The target is the energy-coupling factor transporter ATP-binding protein EcfA1.

Target sequence: MLEATVADFGYRRRRSTLVDVDVQLSAGRTVLLGPNGAGKTTLLKALAGAVGYRGSLSLDGVAVSPRTRRPETFRRAVGWLPQRVIPFPNLTAREHVAYVGWLKGMRASDAWTRAERALAMVGLTAEGAARAHTLSGGQTRRLGIAGVLVHDARYLLLDEPTAGLDPNERDRLVEVLRSIEIDRAVLVSTHDTDTLIDGESRIHVLVDGRSRFVGPYSSFVSGHEGGSESMQLRQAYAAMVRAD

Starting minibinder sequence: MKKVIIDIIMEPDKDGKPDTTIKILKNNGLDLEKAQDLANTIAYLFGDQEFEDIVDDHLEDELDEDSKVEIKQEVTKTGDELEKLVTITEIEN

Modelled complex:
């Protein structure tokens, strides 16, 4: 289990704060839901070690400093997909994924072999030899996921992975996520209730840097009857945003 | 105007694991220890493509509160070597 308490975090030079945010990730999908500017990206950066925060962090029961430089065991176990993936312009898709694995401490030969498998897991086998910068937006997103799979991460932190994708690319990405979350803990952020949330999901609503709800799907939609599942989710979400 | 240029070179060691060399090619106006810590963090998170928050976290006490930071990066592959050149410049509002 990945466990964290972000007691306090804020940028002095830019407005962005987190206050008393608790995260517990175990196998399956947790959806981090909230409006833009709620602190979702900041929370993922804090968990990944891109920024330091005041609080606590543990990986599989072992305390880890919440500072930016994490031990190699943490870096290998935790994969982070930032909201924007920029492929290396001079590399093929396979080379890109292999270099990401290598940067996480894999031997170059292992990274090269695992990159092919990671591309297959995200449906990019045919694109392995193509230049990474020639990939479509949806393919680039799946390339980024291959980059977190290549080093066998058990905890995946995915920042708005479906944002800006057309319906077909979004559906393909959702299928990839379902396949990889069987043995992994996956935290996915979104401001959209329609795509990433299902009955097996845990929901974490973040508003203005604070948690407004944490729990299973059934608790989240309780008391919001009527209409489709999509309407129930929108009603539950709207209630959480308005709860001030 | 504060500026730092960081050169990060990674190549396989004899066991095929990454061997990283980090050099500060230029440092104008920043504490050397803080510039080295920033360079180490960028190298540690080398796949992360959003450096602005990392720069802000590491250089918080070194930059003017209302200044902006321009970040440029270039990545070059030569054989088995990967090089990342990062230029960070404080720009006044």

All structures and binding effects described here are computed, not measured.

## Step 1: p.Lys17Trp/p.Lys77Ile

Binder Lys17 forms a salt bridge with target Glu72, touches Arg107 and sits near the like-charged Arg76, while binder Lys77 rests against target Leu91 and Tyr99. Set against the starting design, the first incumbent, the variant has far inferior predicted binding. It cannot be placed reliably on the target, and neither substitution can be blamed individually.

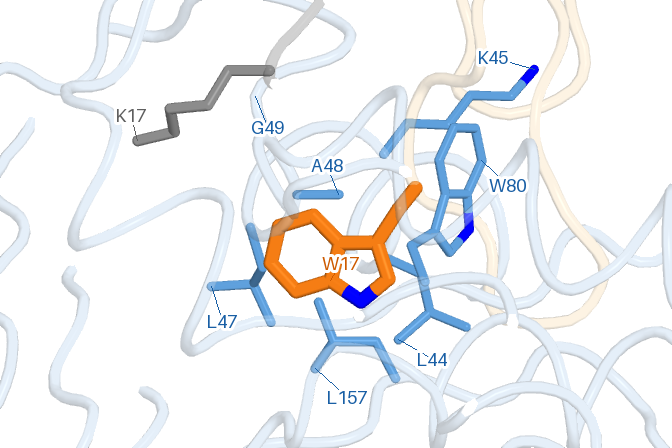
The p.Lys17Trp substitution is overlaid on the earlier pose, with the old side chain gray, the new one orange and target residues, including Lys45, Ala48 and Trp80, blue. The close-ups each come from a single predicted structure, whose polar contacts are dashed; the text follows the consensus of the predictions, so the two can differ.

## Step 2: p.Ser67Gln

Ser67, in a binder loop, hydrogen-bonds to target Arg13 through both backbone and side chain. In the variant, the modelled interaction is weakened, so serine stays. Glutamine may be too long to reproduce that geometry, but its pose is too uncertain to tell.

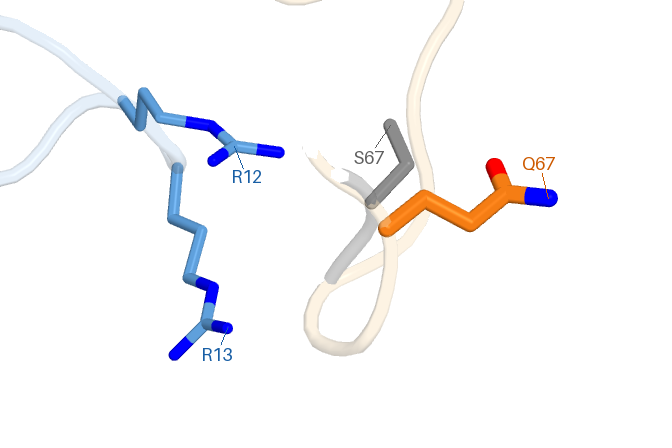
The p.Ser67Gln substitution is shown with target Arg12 and Arg13.

## Step 3: p.Tyr44Gln

Tyr44, on binder helix 1, lies against target Arg70 and Arg75. The computed verdict is inconsequential, and the incumbent stays. Glutamine touches target Arg69 instead, suggesting that the aromatic ring is dispensable here.

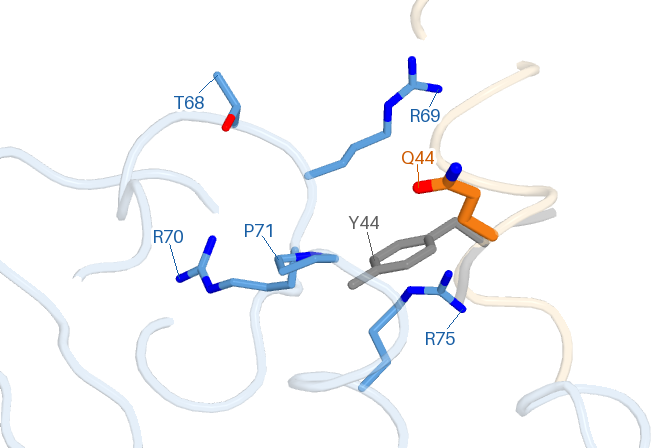
The p.Tyr44Gln substitution is shown with target Arg69, Arg70 and Arg75.

## Step 4: p.Asp53Leu

Asp53, on binder helix 2, hydrogen-bonds to target Tyr11 and forms salt bridges with Arg14 and Lys45. Predicted binding is inferior to the incumbent's, and the variant is dropped. No dependable pose emerges, but leucine, although similar in shape to aspartate, can make none of these polar interactions, which probably explains the loss.

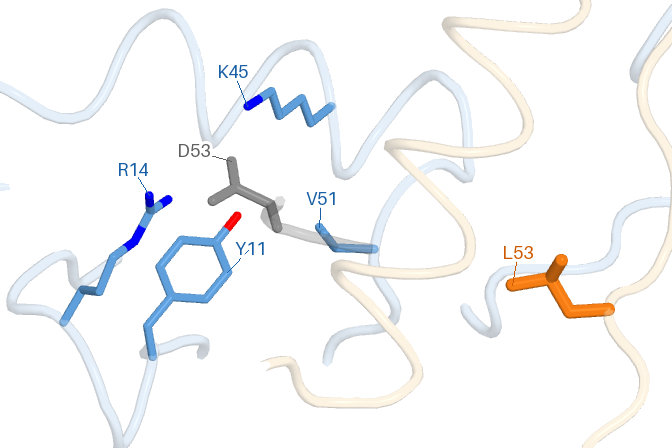
The p.Asp53Leu substitution is overlaid on the earlier pose beside target Tyr11, Arg14 and Lys45.

## Step 5: p.Glu60Gly

Glu60, further along binder helix 2, engages target Arg12 through packing, a salt bridge and a backbone hydrogen bond. The modelled interaction is strengthened, and this variant becomes the incumbent.

Glycine only grazes target Arg12 and Arg13. However, binder Asp56 gains contact with target Tyr11 and a hydrogen bond to the Arg12 backbone, and binder Phe46 reaches target Val100. Removing the side chain may let the target loop settle closer to Asp56, outweighing the lost salt bridge.

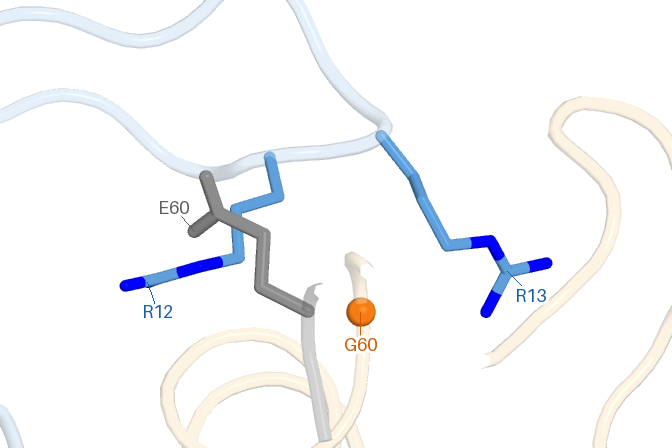
The p.Glu60Gly substitution is shown with target Arg12 and Arg13.

## Step 6: p.Asp37Tyr/p.Asp56Glu

Asp37, on binder helix 1, pairs with target Arg69. Binder Asp56 nestles against target Tyr11, Arg12 and Arg13, hydrogen-bonding to the backbone of the arginines. The computed verdict is strongly detrimental, and the pair is discarded.

Tyr37 touches target Thr68 and bonds to the Arg67 backbone, while Glu56 trades the backbone bonds for a salt bridge with target Arg12. Binder Asp53 also loses its bridge to target Arg14. The longer acid may disturb a close fit, though losing the Arg69 pairing could matter too.

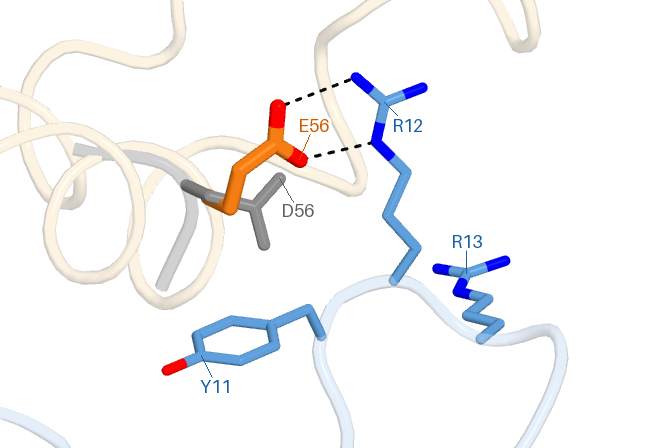
The p.Asp56Glu substitution is shown with target Tyr11, Arg12 and Arg13.

## Step 7: p.Asp57Asn/p.Leu63Arg

Asp57, on binder helix 2, touches target Val51 and hydrogen-bonds to the Gly52 backbone. Binder loop residue Leu63 leans on target Arg13. Compared with the incumbent, which stays, the variant has far inferior predicted binding. Its placement is uncertain, but repulsion between the new arginine and the target's Arg12–Arg14 stretch is a plausible cause.

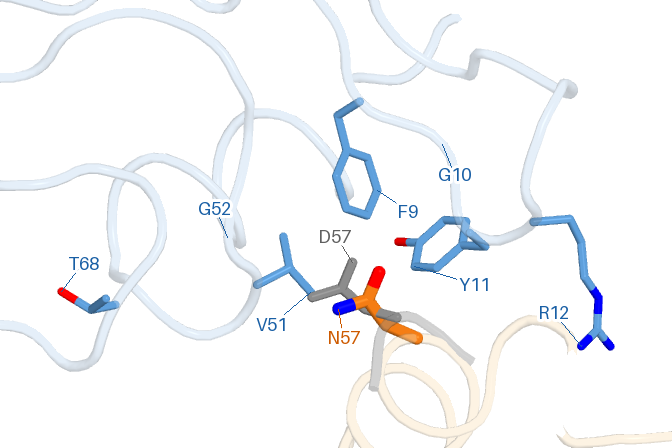
The p.Asp57Asn substitution is shown with target residues including Val51 and Gly52.

## Step 8: p.Gly16Tyr/p.Lys77Ile

The backbone of Gly16, on binder strand 2, hydrogen-bonds to target Trp102 and Ala108. Lys77, on binder strand 3, touches target Tyr99. The modelled interaction is greatly weakened, and neither substitution is kept.

The binder adopts a different pose, with Tyr16 just brushing target Ala108 and Ile77 against target Tyr99 and Trp102. A bulky ring may obstruct the close backbone pairing, but p.Lys77Ile also features in step 1 and may share responsibility.

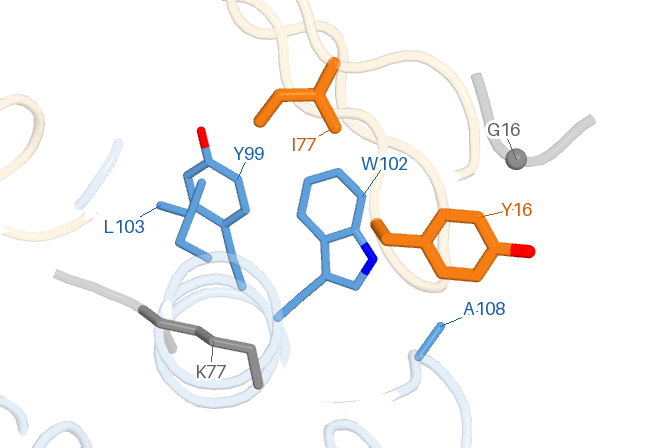
The p.Gly16Tyr/p.Lys77Ile pair is shown with target Tyr99, Trp102 and Ala108, the old binder overlaid on the new pose.

## Step 9: p.Tyr44Asp/p.Gly47Glu

Binder Tyr44 rests on target Arg75, and Gly47, in the following binder loop, makes only glancing contact with target Ile86. The computed verdict is strongly beneficial, making this the new incumbent.

Asp44 forms salt bridges with target Arg69 and Arg75, and its backbone bonds to Lys104. Glu47 lies against target Val100 and pairs with Lys104. Nearby, binder Asp48 gains a hydrogen bond to target Trp80. The new acids probably complement this basic surface, although their contributions cannot be separated.

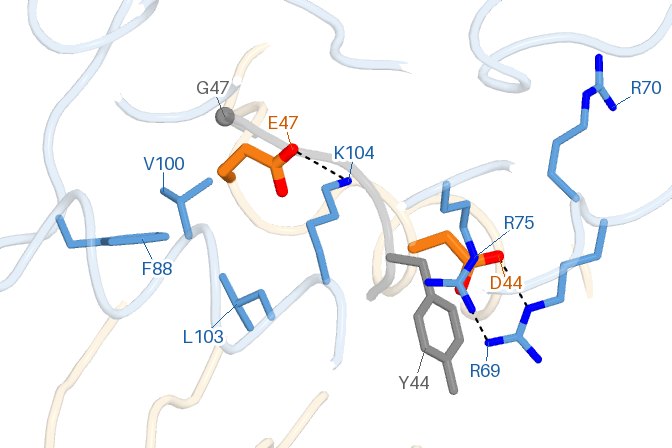
The p.Tyr44Asp/p.Gly47Glu pair is shown with target Arg69, Arg75, Val100 and Lys104.

## Step 10: p.Asp57Asn/p.His58Tyr

Binder Asp57 contacts target Val51 and the Gly52 backbone, while its helix neighbour His58 scarcely reaches target Ala50. Predicted binding is about the same as the incumbent's, and the pair is not adopted.

Asn57 keeps the Val51 contact but loses the hydrogen bond, and Tyr58 remains peripheral. This tolerance points to p.Leu63Arg as the likelier problem in step 7, although the backgrounds differ.

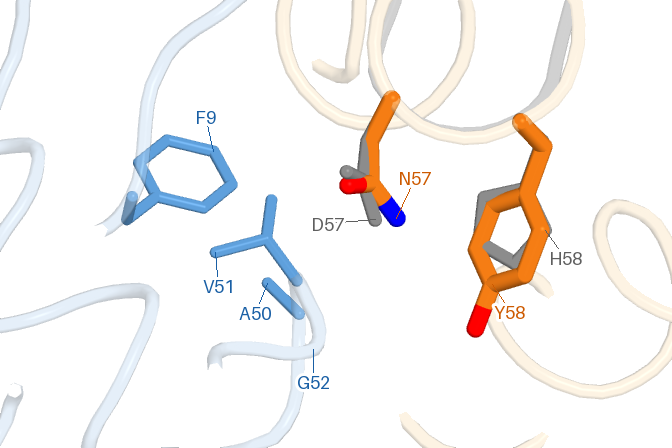
The p.Asp57Asn/p.His58Tyr pair is shown with target Ala50, Val51 and Gly52.

## Step 11: p.Asp53Ile/p.Val75Trp

Binder Asp53 engages target Tyr11, Arg14 and Lys45, and Val75, on binder strand 3, sits against target Phe88 and Pro89. The modelled interaction is greatly weakened, so the incumbent stays. The variant has no trustworthy pose. Losing the acid probably hurts, as in step 4, and tryptophan may also be too large for the valine's site.

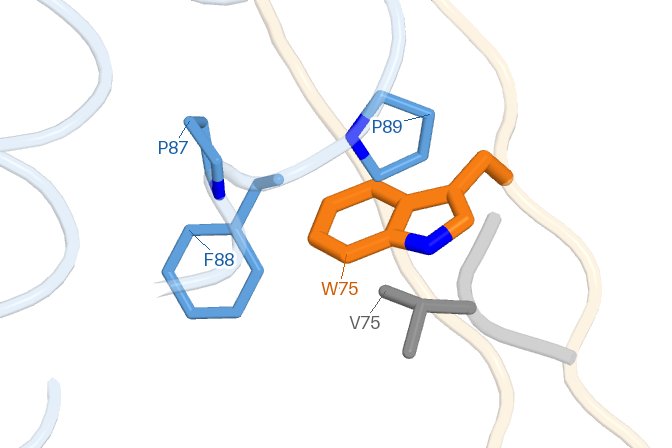
The p.Val75Trp substitution is overlaid on the earlier pose beside target Pro87, Phe88 and Pro89.

## Step 12: p.Asp57Ser

Binder Asp57, which touches target Val51 and bonds to the Gly52 backbone, is now replaced alone. The computed verdict is detrimental, and aspartate is retained.

Serine keeps only the Val51 contact, and the binder loses contacts elsewhere with target Pro82 and Tyr99. Asparagine gives up the same Gly52 bond in step 10 without evident cost, so that bond alone does not explain the result.

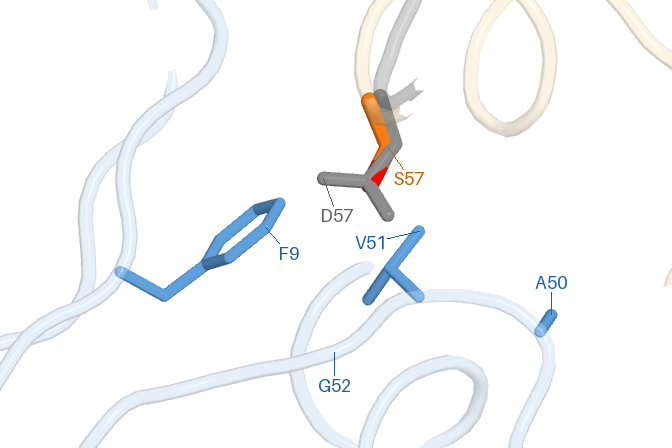
The p.Asp57Ser substitution is shown with target Phe9, Val51 and Gly52.

## Step 13: p.Ser67Glu/p.Val75Ile

Binder Ser67 now bonds to target Arg13 through its backbone only, and binder Val75 meets target Phe88 and Pro89. Set against the incumbent, the variant is essentially indistinguishable in predicted binding and is not carried forward.

Both new residues preserve those contacts. Isoleucine is a modest enlargement of valine, and glutamate's charge may suit the arginine-rich target loop better than the neutral glutamine of step 2.

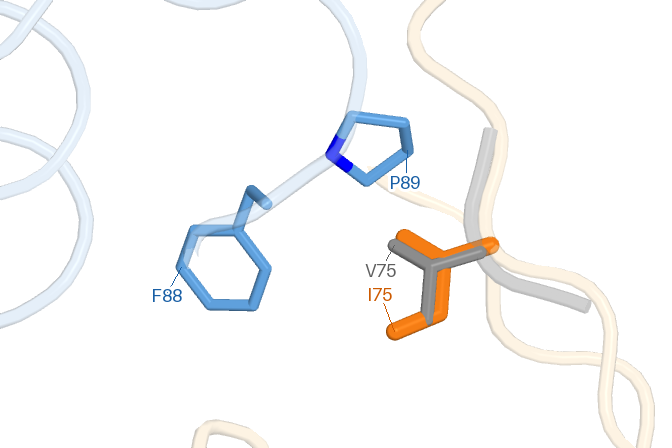
The p.Val75Ile substitution is shown with target Phe88 and Pro89.

## Step 14: p.Gly16Asp/p.Asp44Tyr

Binder Gly16 makes backbone hydrogen bonds with target Trp102 and Ala108, while binder Asp44 pairs with target Arg69 and Arg75. The modelled interaction is weakened, and the incumbent stands.

Asp16 keeps the backbone bonds and adds contact with Ala108. Tyr44 lies across the arginines and bonds to the target's Ala48 backbone, but cannot form salt bridges. Losing that charge seems the likelier cause, though it is not tested alone.

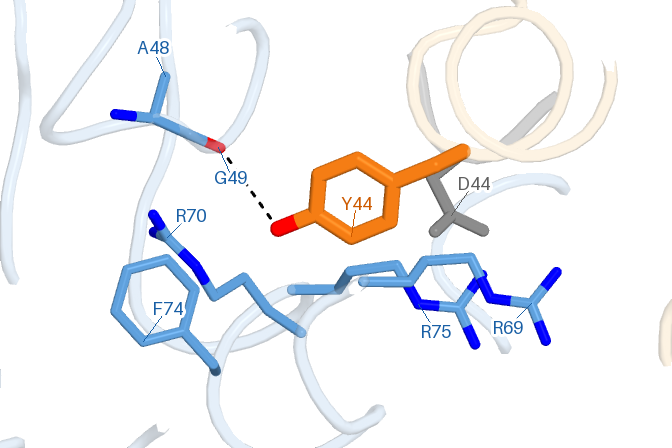
The p.Asp44Tyr substitution is shown with target Ala48, Arg69, Arg70 and Arg75.

## Step 15: p.Asp53Val/p.Ile54Phe

Binder Asp53 holds its polar network with target Tyr11, Arg14 and Lys45, and binder Ile54 touches target Ala50. The computed verdict is strongly detrimental, and both substitutions are dropped. The new contacts cannot be read reliably. A hydrophobic residue at position 53 presumably breaks the network again, and phenylalanine may add crowding.

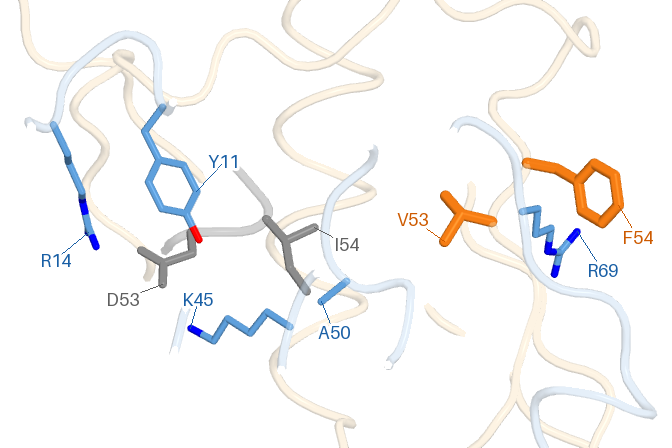
The p.Asp53Val/p.Ile54Phe pair is overlaid on the earlier pose beside target Tyr11, Arg14, Lys45 and Ala50.

## Step 16: p.Met10Val/p.Asp48Ile

Met10, on binder strand 1, lies against target Trp102 and Leu103. Binder loop residue Asp48 hydrogen-bonds to target Trp80 and touches Pro82. Predicted binding is superior to the incumbent's, and the variant replaces it.

Val10 keeps methionine's partners. Ile48 exchanges the hydrogen bond for nonpolar contact with Trp80 while still touching Pro82, and binder Leu45 also reaches Trp80. Better coverage of this hydrophobic patch may explain the gain, but either substitution could contribute.

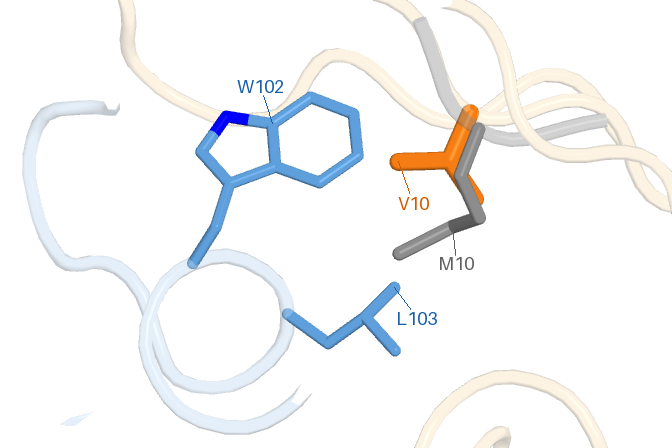
The p.Met10Val substitution is shown with target Trp102 and Leu103.

## Step 17: p.Gly16Pro/p.Thr41Gly

Binder Gly16 bonds to target Trp102 and Ala108, and Thr41, on binder helix 1, rests on target Ala50. The modelled interaction is greatly weakened, and the variant is set aside.

Neither new residue stays in contact with the target, and binder Lys17 and Pro18 lose touch with target Arg107 and Gly105, respectively. Proline lacks an amide hydrogen and probably disrupts the backbone pairing, while glycine may loosen the helix.

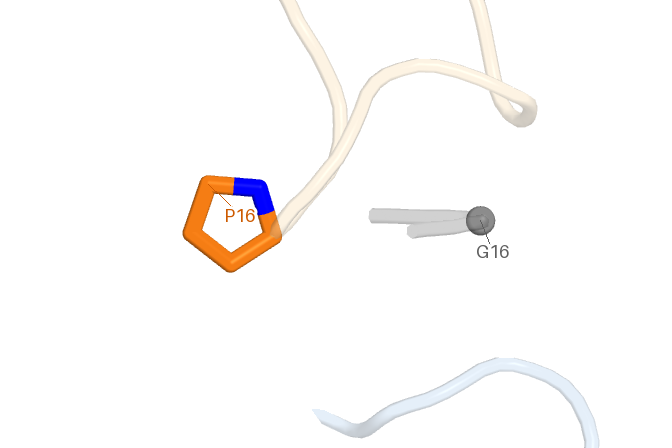
The p.Gly16Pro substitution is shown with the old binder overlaid on the new pose and no target residue near enough to draw.

## The resulting design

The best design in the series is the step 16 variant, p.Met10Val/p.Tyr44Asp/p.Gly47Glu/p.Asp48Ile/p.Glu60Gly, whose predicted binding is far better than that of the starting design.

Final sequence: MKKVIIDIIVEPDKDGKPDTTIKILKNNGLDLEKAQDLANTIADLFEIQEFEDIVDDHLGDELDEDSKVEIKQEVTKTGDELEKLVTITEIEN

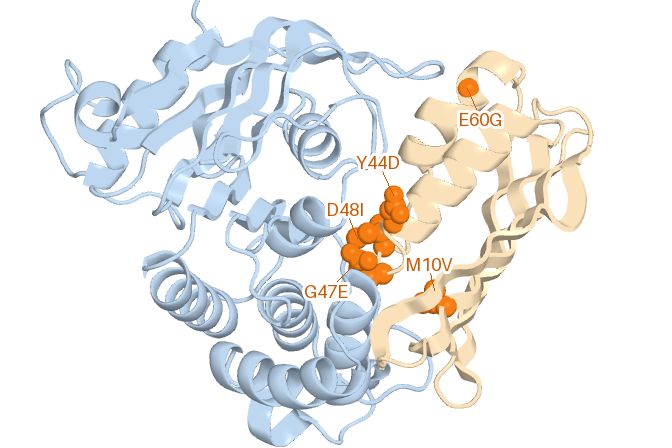
The whole final complex is shown with the target pale blue, the binder pale orange and side chains that differ from the start as orange spheres.

## What EcfA1 wants from a binder

The predictions favor acidic side chains facing the target's basic patches: binder Asp44 at target Arg69 and Arg75, Glu47 at target Lys104, and Asp53 at target Arg14 and Lys45. Fit appears to matter alongside charge. The short binder Asp56 bonds to the target's Arg12–Arg13 backbone, and glycine is preferred to a salt-bridging glutamate at binder position 60.

On nonpolar surfaces, the predictions favor moderate-sized aliphatic residues: binder Ile48 and Leu45 at target Trp80, Val10 at target Trp102 and Leu103, and valine or isoleucine at binder position 75 against target Phe88 and Pro89. Binder position 16 is best left able to make backbone bonds to target Trp102 and Ala108, as glycine does.

In the binder, the predictions argue against hydrophobic residues at 53, serine at 57 and glutamine at 67. Less certainly, because they appear only in paired substitutions, it seems best to avoid proline or tyrosine at 16, glutamate at 56, arginine at 63, tryptophan at 75 and isoleucine at 77.